# Reading a nanobody interface with a DUF3124 protein

The target is a DUF3124 domain-containing protein from Flavobacteriaceae, possibly just one domain of it.

Target sequence: MAKGQSYLSVYSEIYSITEHRTINLTVTVSLRNVSTLHNIYLFKANYYNTKGDLIRTYFDEPISLKPLETIEIVIDEKDDHGGSGANFVFDWALSNNDHEPFFEAVMISTSGQQGISFTTQGIKL

The site combines strand residues, including Lys3, Tyr41, Phe43 and Lys44, with loop residues such as Met1, Asp60, Glu61 and Pro62. The binder is a 120-residue nanobody, numbered sequentially along its chain.

Starting nanobody: DVQLVESGGGLVQAGGSLGLSCAASGTISFVLRAGWYRQAPGKQREMVATSMLGGSTKYADSAKGRFTISRDNAKNTVYLQMNSLKPEDTAVYYCNYKAISSDDILRNYWGQGTQVTVSS

Backbone model:
């Protein structure tokens, strides 16, 4: 049995045009079991703002993800509490030596005529 | 087949202390969360303290500052040290593991409970 922790950078807003202007973003965070064979176990997801303060715990109950299962966390466009340097930290465990979980965020804005979209990928700590 | 067995319950006077322990029989591969719950007569079962893998702990408001949960992961054993006991703490105390046995399935396991009685 192995345990691990992963970090994921997130933008609830991003600077646009000047250092004095930001655009709010909808954030979709995906927590993925990339194994085709074995479960993984997630037991904490903490969201920190740009200053590193914990602002929300999305779950602190152990859950299992079956092979190729994804769970998602959505941060609404109006929720800019994370700022432009927001952070997720995930705690997870494996019962075997298969693939570690993959964490990804997609940030979007549909303000104006042309939208903005980009992704970030998690790293193991 | 996993069974949890609590020990350490009993009768104690208000202001006293008790230590509870919970041991697992059978094969547990991994305990993700261990906890203590209690149920007083006529009330619903409530969380007292939990300990997550990785060390974070959680306490009910009624227990904070008086009770301490700890784990011995090598023995798959969880403990609850209860200090400054009050008559309101009288209940059957149950241990709970959210854990994986040999079949790789995450399950809740419950003990049969141990009675704690605090006299005034």
């Amino acid at each position: 049995m192995a345990k691990g922790q992963s970090y994921l950078s997130v933008y609830s807003e991003i600077y646009s045009i000047t250092e004095h202007r930001t655009i709010n973003l909808t954030v979709t965070v995906s927590l993925r079991n990339v194994s085709t064979l074995h479960n993984i176990y997630l037991f904490k997801a903490n969201y920190y703002n740009t200053k590193g303060d914990l602002i929300r715990t999305y779950f602190d109950e152990p859950i299992s993800l079956k092979p190729l299962e994804t769970i998602e966390i959505v941060i609404d466009e109006k929720d800019d509490h994370g700022g432009s340097g927001a952070n997720f930290v995930f705690d997870w465990a494996l019962s075997n030596n298969d693939h570690e979980p993959f964490f990804e965020a997609v940030m979007i804005s549909t303000s104006g005529q042309q939208g903005i979209s980009f992704t970030t990928q998690g790293i193991k700590l | 087949d996993v069974q949890l067995v609590e020990s350490g319950g009993g009768l104690v006077q208000a202001g006293g202390s008790l230590g509870l322990s919970c041991a697992a029989s059978g094969t547990i591969s991994f305990v993700l969360r261990a906890g203590w719950y209690r149920q007083a007569p006529g009330k619903q079962r409530e969380m007292v303290a939990t300990s997550m893998l990785g060390g974070s702990t959680k306490y009910a408001d009624s227990a904070k500052g008086r009770f301490t949960i700890s784990r011995d992961n090598a023995k798959n054993t969880v403990y609850l040290q209860m200090n400054s006991l009050k008559p309101e703490d009288t209940a059957v105390y149950y241990c709970n593991y959210k854990a994986i046995s040999s079949d790789d399935i995450l399950r809740n396991y419950w003990g049969q409970g141990t009675q704690v009685t605090v006299s005034s």

All structures and binding effects here are model predictions, not experimental findings. Each variant makes mutations in the template, the best nanobody so far, and is compared with it.

## 1. Positions 52 and 53

What happens when CDR2 changes methionine 52 to threonine and leucine 53 to arginine?

Predicted binding is much weaker, with no reliable pose. Both original side chains pack against the target's Phe43. Threonine may be too short to reach it, and arginine may clash electrostatically with the target's Lys3. The template stays.

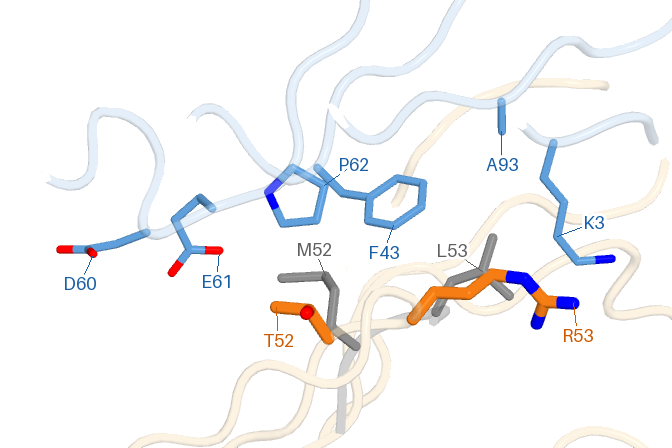
Thr52 and Arg53 appear with the target's Lys3, Phe43 and Pro62, with old side chains gray, new ones orange and target residues blue. Throughout, dashed lines are the polar contacts of just the one model drawn; some don't hold up in repeat predictions, and the text doesn't count them.

## 2. Positions 52 and 104

How does the complex respond to methionine 52 to leucine with aspartate 104 to valine, in CDR3?

Predicted binding is essentially unchanged, so neither mutation is kept. Leu52 retains the target's Phe43 and Pro62, exchanging Asp60 for Lys44. Val104 loses aspartate's side-chain hydrogen bonds to the target's Tyr41 and Ser95, but a backbone bond to Tyr41 survives, and may be the more important one.

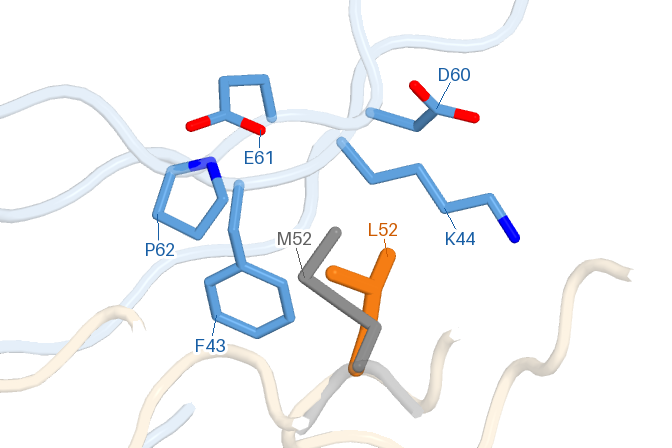
Methionine 52 to leucine is shown with the target's Phe43, Lys44 and Pro62.

## 3. Positions 30 and 53

What follows from phenylalanine 30 to glycine, in CDR1, and leucine 53 to lysine?

The modelled interface deteriorates sharply, leaving the nanobody's placement uncertain. Glycine removes the ring resting on the target's Met1 and Ala93, while lysine again brings positive charge toward its Lys3. Either could be responsible, and both are dropped.

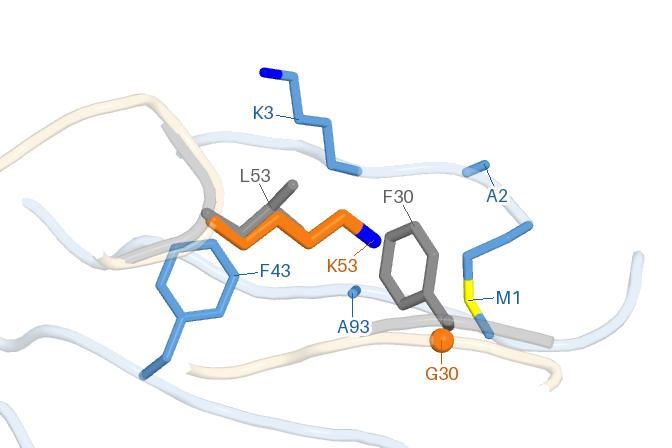
Gly30 and Lys53 are overlaid on the template's pose beside the target's Met1, Lys3, Phe43 and Ala93.

## 4. Positions 52 and 104

What is the effect of methionine 52 to tyrosine and aspartate 104 to tryptophan?

The pair is predicted to destabilize the complex severely, and no dependable pose emerges. Tryptophan may be too bulky where Asp104 hydrogen bonds to the target's Asn39 and Tyr41, though this variant cannot separate its effect from tyrosine's. The template stands.

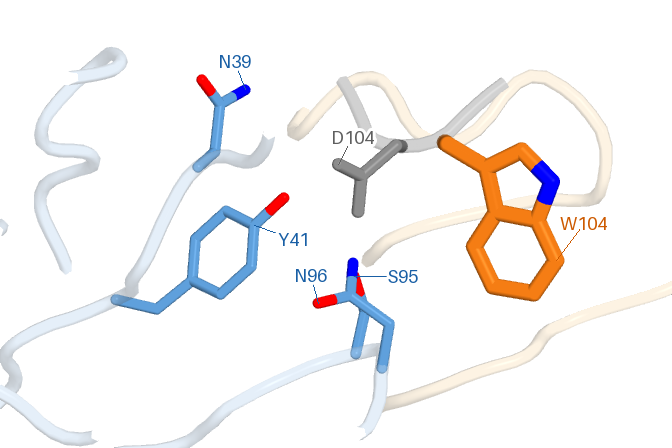
Trp104 is overlaid on the template's pose near the target's Asn39, Tyr41 and Ser95.

## 5. Positions 32 and 33

How does CDR1 fare with leucine 32 to asparagine and arginine 33 to glycine?

Predicted binding is far weaker, and the model cannot settle on a pose. Leu32 sits against the target's Tyr41, Phe43 and Pro62, a nonpolar patch probably ill suited to asparagine. Glycine cannot replace Arg33's salt bridge to the target's Glu61. Neither is kept.

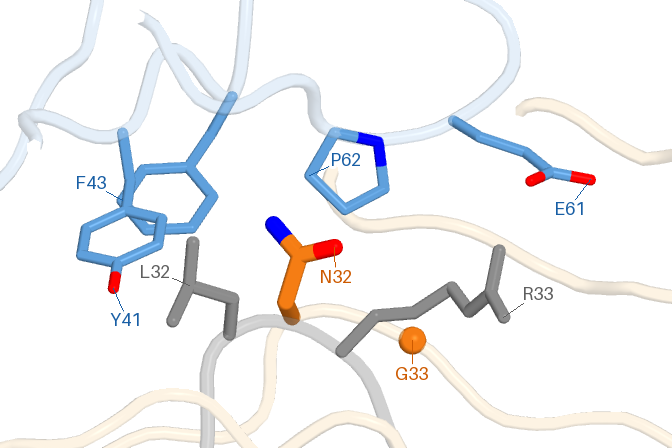
Asn32 and Gly33 are shown with the target's Tyr41, Phe43, Glu61 and Pro62.

## 6. Positions 98 and 106

What do lysine 98 to tyrosine and leucine 106 to alanine do in CDR3?

The modelled interface holds about level, and the template remains. Tyr98 keeps the target's Pro62 but loses the salt bridge to Glu61. Ala106 gives up the target's Pro62 and Ile63, still touches Tyr41 and gains a backbone hydrogen bond to it. That bond, and another from Asp104 to the target's His38, may offset the losses.

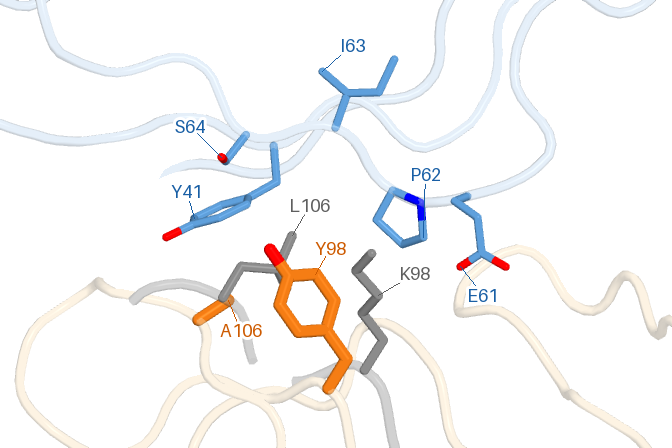
Tyr98 and Ala106 appear with the target's Tyr41, Glu61, Pro62 and Ile63.

## 7. Positions 100 and 106

What comes of isoleucine 100 to tyrosine and leucine 106 to phenylalanine?

A large deterioration of the modelled interface follows, with no trustworthy pose. Both original CDR3 side chains pack against the target's Tyr41, and replacing them with rings may overcrowd it. Both mutations are discarded.

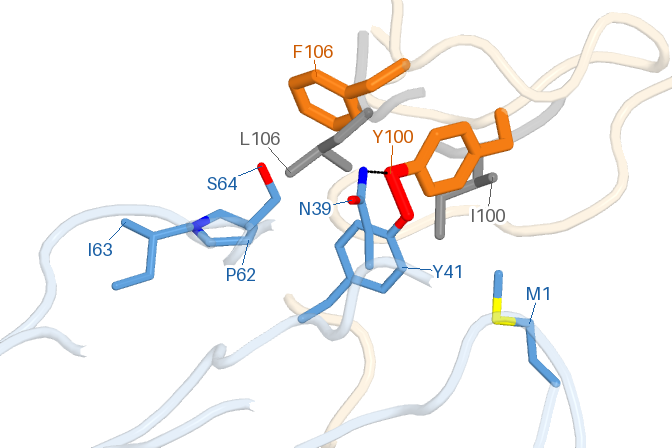
Tyr100 and Phe106 are drawn with the target's Met1, Tyr41, Pro62 and Ile63.

## 8. Positions 32 and 33

How does binding change with leucine 32 to tryptophan and arginine 33 to glutamate?

Predicted binding is much weaker, and the pose becomes uncertain. Tryptophan may not fit leucine's place between the target's Tyr41 and Phe43, while glutamate would turn attraction to its Glu61 into repulsion. The template is retained.

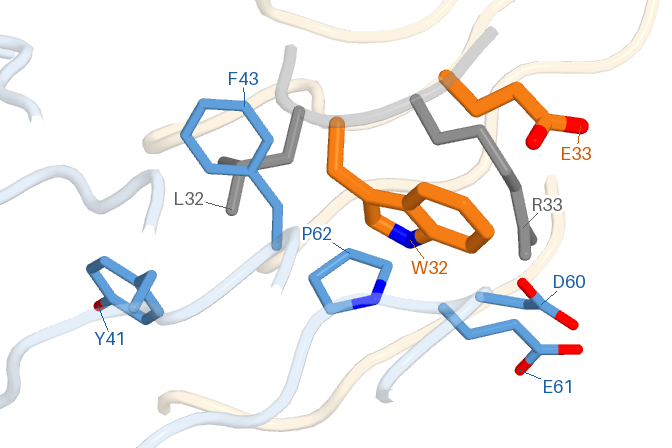
Trp32 and Glu33 are shown with the target's Tyr41, Phe43, Asp60 and Glu61.

## 9. Positions 30 and 52

What results from phenylalanine 30 to leucine and methionine 52 to tyrosine?

The complex's predicted stability barely moves, so neither is adopted. Leu30 keeps the target's Met1 but loses Ala93. Tyr52 packs against the target's Phe43 and Lys44 and hydrogen bonds to Asp60. Since tyrosine can fit here, tryptophan becomes the likelier cause in variant 4.

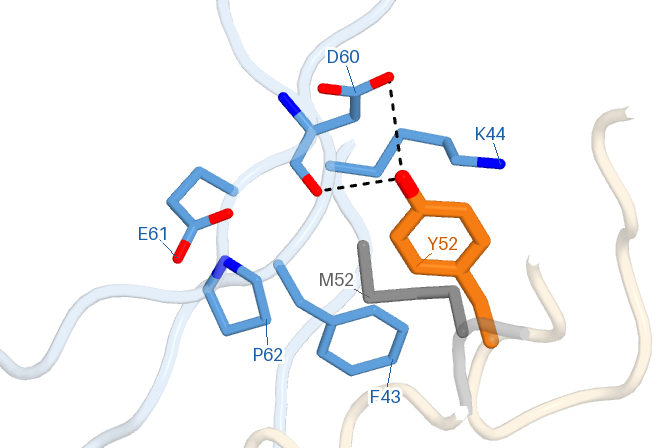
Methionine 52 to tyrosine is shown with the target's Phe43, Lys44 and Asp60.

## 10. Positions 52 and 105

What happens with methionine 52 to leucine and, in CDR3, isoleucine 105 to glutamate?

The modelled interface improves, and this becomes the template. Leu52 now packs against the target's Lys44 and Asp60, rather than Phe43, Asp60 and Pro62. Glu105 only grazes the target's Tyr41, where isoleucine had no lasting contact. These contacts do not explain the gain, and neither mutation is tested alone.

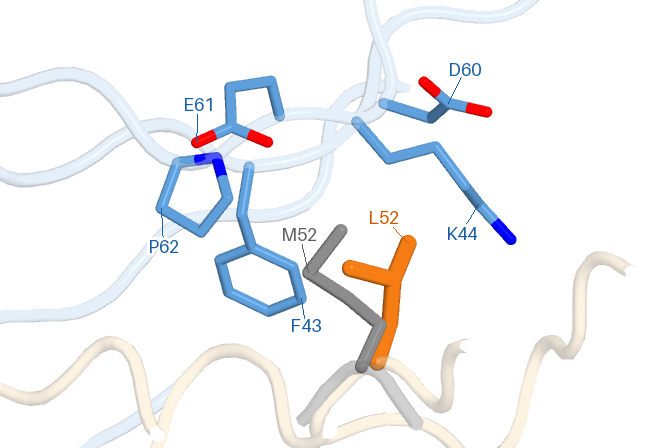
Methionine 52 to leucine is drawn with the target's Phe43, Lys44 and Asp60.

## 11. Positions 32 and 104

How does this template take leucine 32 to proline and aspartate 104 to glutamate?

These mutations are predicted to destabilize the complex greatly, leaving no convincing pose, and are dropped. Proline may distort CDR1 and sacrifice packing against the target's Tyr41 and Phe43. Glutamate preserves the charge, but its extra length could misalign hydrogen bonds to the target's Tyr41 and Ser95.

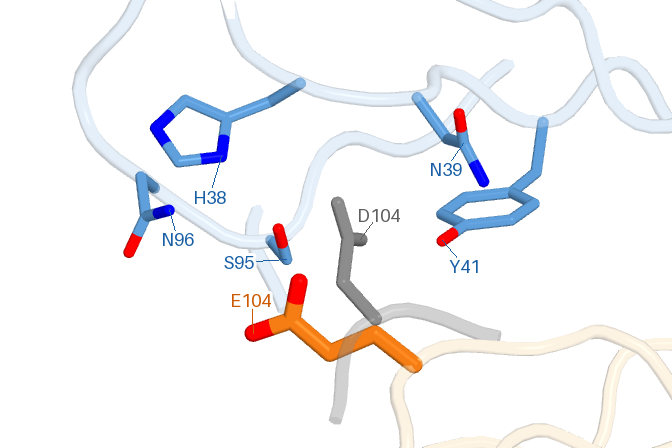
Aspartate 104 to glutamate appears with the target's Asn39, Tyr41 and Ser95.

## 12. Positions 30 and 33

What is the effect of phenylalanine 30 to tyrosine and arginine 33 to lysine?

Predicted binding is stronger, and both mutations enter the template. Tyr30 preserves the ring's packing against the target's Met1 and Ala93. Lys33 keeps the salt bridge to the target's Glu61 and reaches Asp60 too, through both side chain and backbone. Fuller pairing with this acidic loop may help, though tyrosine could also contribute.

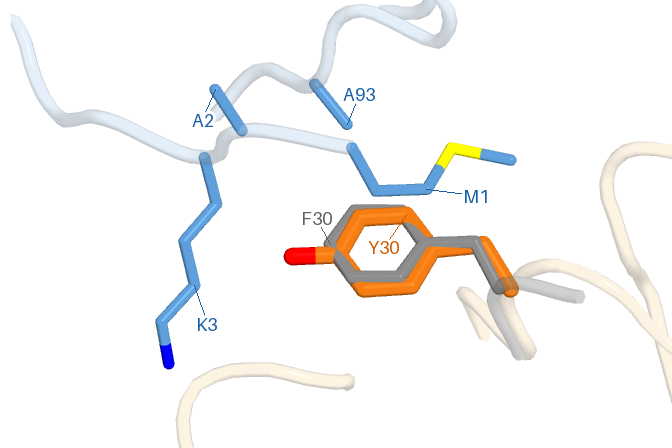
Phenylalanine 30 to tyrosine is shown with the target's Met1, Lys3 and Ala93.

## 13. Positions 30 and 104

What follows from tyrosine 30 to lysine and aspartate 104 to serine?

The modelled interface deteriorates badly, so the template stays. Lys30 touches the target's Met1 but loses Ala93, and Ser104 keeps only a backbone bond to its Tyr41. Similar losses were tolerated separately in variants 9 and 2, so their combination, or lysine's charge near the target's Lys3, may be responsible.

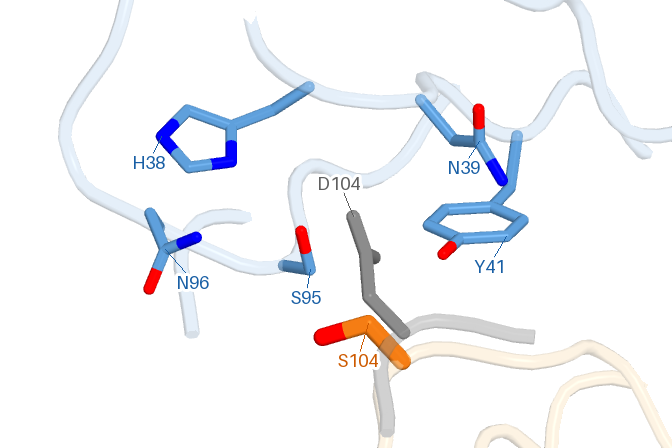
Aspartate 104 to serine is drawn with the target's Asn39, Tyr41 and Ser95.

## 14. Positions 52 and 53

How does CDR2 respond to leucine 52 to isoleucine and leucine 53 to tyrosine?

Predicted binding is far weaker, and both are rejected. Ile52 loses the target's Lys44, and Tyr53 keeps Lys3 but loses Phe43. CDR1 loosens too: Leu32 leaves the target's Phe43 and Tyr30 leaves its Ala93. The new shapes may shift the nanobody's seating.

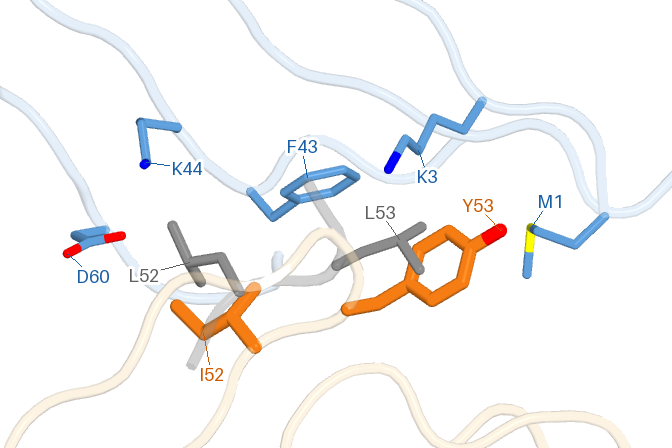
Ile52 and Tyr53 appear with the target's Lys3, Phe43, Lys44 and Asp60.

## 15. Positions 29 and 54

What comes of serine 29 to isoleucine in CDR1 and glycine 54 to glutamate in CDR2?

The pair is predicted to stabilize the complex and is kept. Ile29 retains the target's Met1 and adds Ser95. Where glycine scarcely met the target, Glu54 packs against its Phe43 and forms a salt bridge with Lys44, despite the like charge of nearby Asp91. Either mutation may account for the gain.

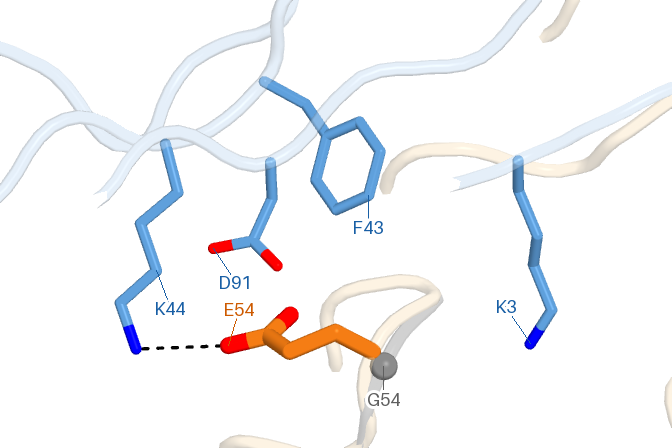
Glycine 54 to glutamate is shown with the target's Phe43, Lys44 and Asp91.

## What this target wants

Variant 15 is the best overall, with a confidently modelled interface and much stronger predicted binding than the start. It carries the mutations Ile29, Tyr30, Lys33, Leu52, Glu54 and Glu105.

Final nanobody: DVQLVESGGGLVQAGGSLGLSCAASGTIIYVLKAGWYRQAPGKQREMVATSLLEGSTKYADSAKGRFTISRDNAKNTVYLQMNSLKPEDTAVYYCNYKAISSDDELRNYWGQGTQVTVSS

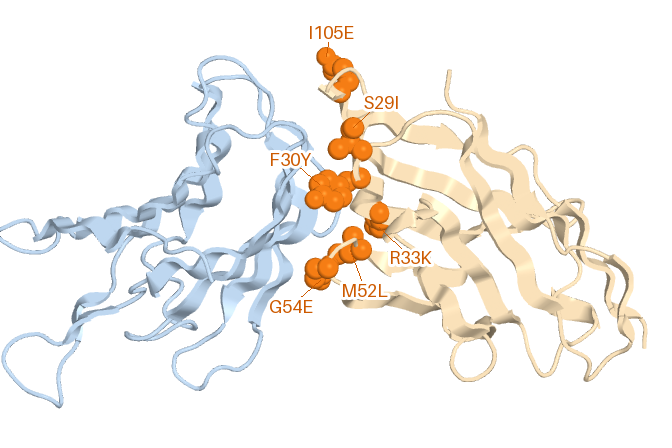
The final complex has the target pale blue, the binder pale orange and the changed side chains as orange spheres.

The predictions favor aliphatic side chains around the target's Tyr41, Phe43 and Pro62, supplied by the binder's Leu32, Leu52, Leu53, Ile100 and Leu106. Ile29 and a ring at position 30 cover the target's Met1. They also favor complementary charges: the binder's Lys33, Lys58 and Lys98 face the target's Asp60 and Glu61, and Glu54 faces its Lys44. The binder's Asp104 and Glu105 make backbone hydrogen bonds to the target's Tyr41.

Binder positions 52, 98 and 106 allow some variation. Because mutations come in pairs, the cautions are inferences: avoid replacing Leu32 or Leu53, losing the positive charge at 33, putting glycine or lysine at 30, lengthening the side chain at 104, or adding rings at both 100 and 106.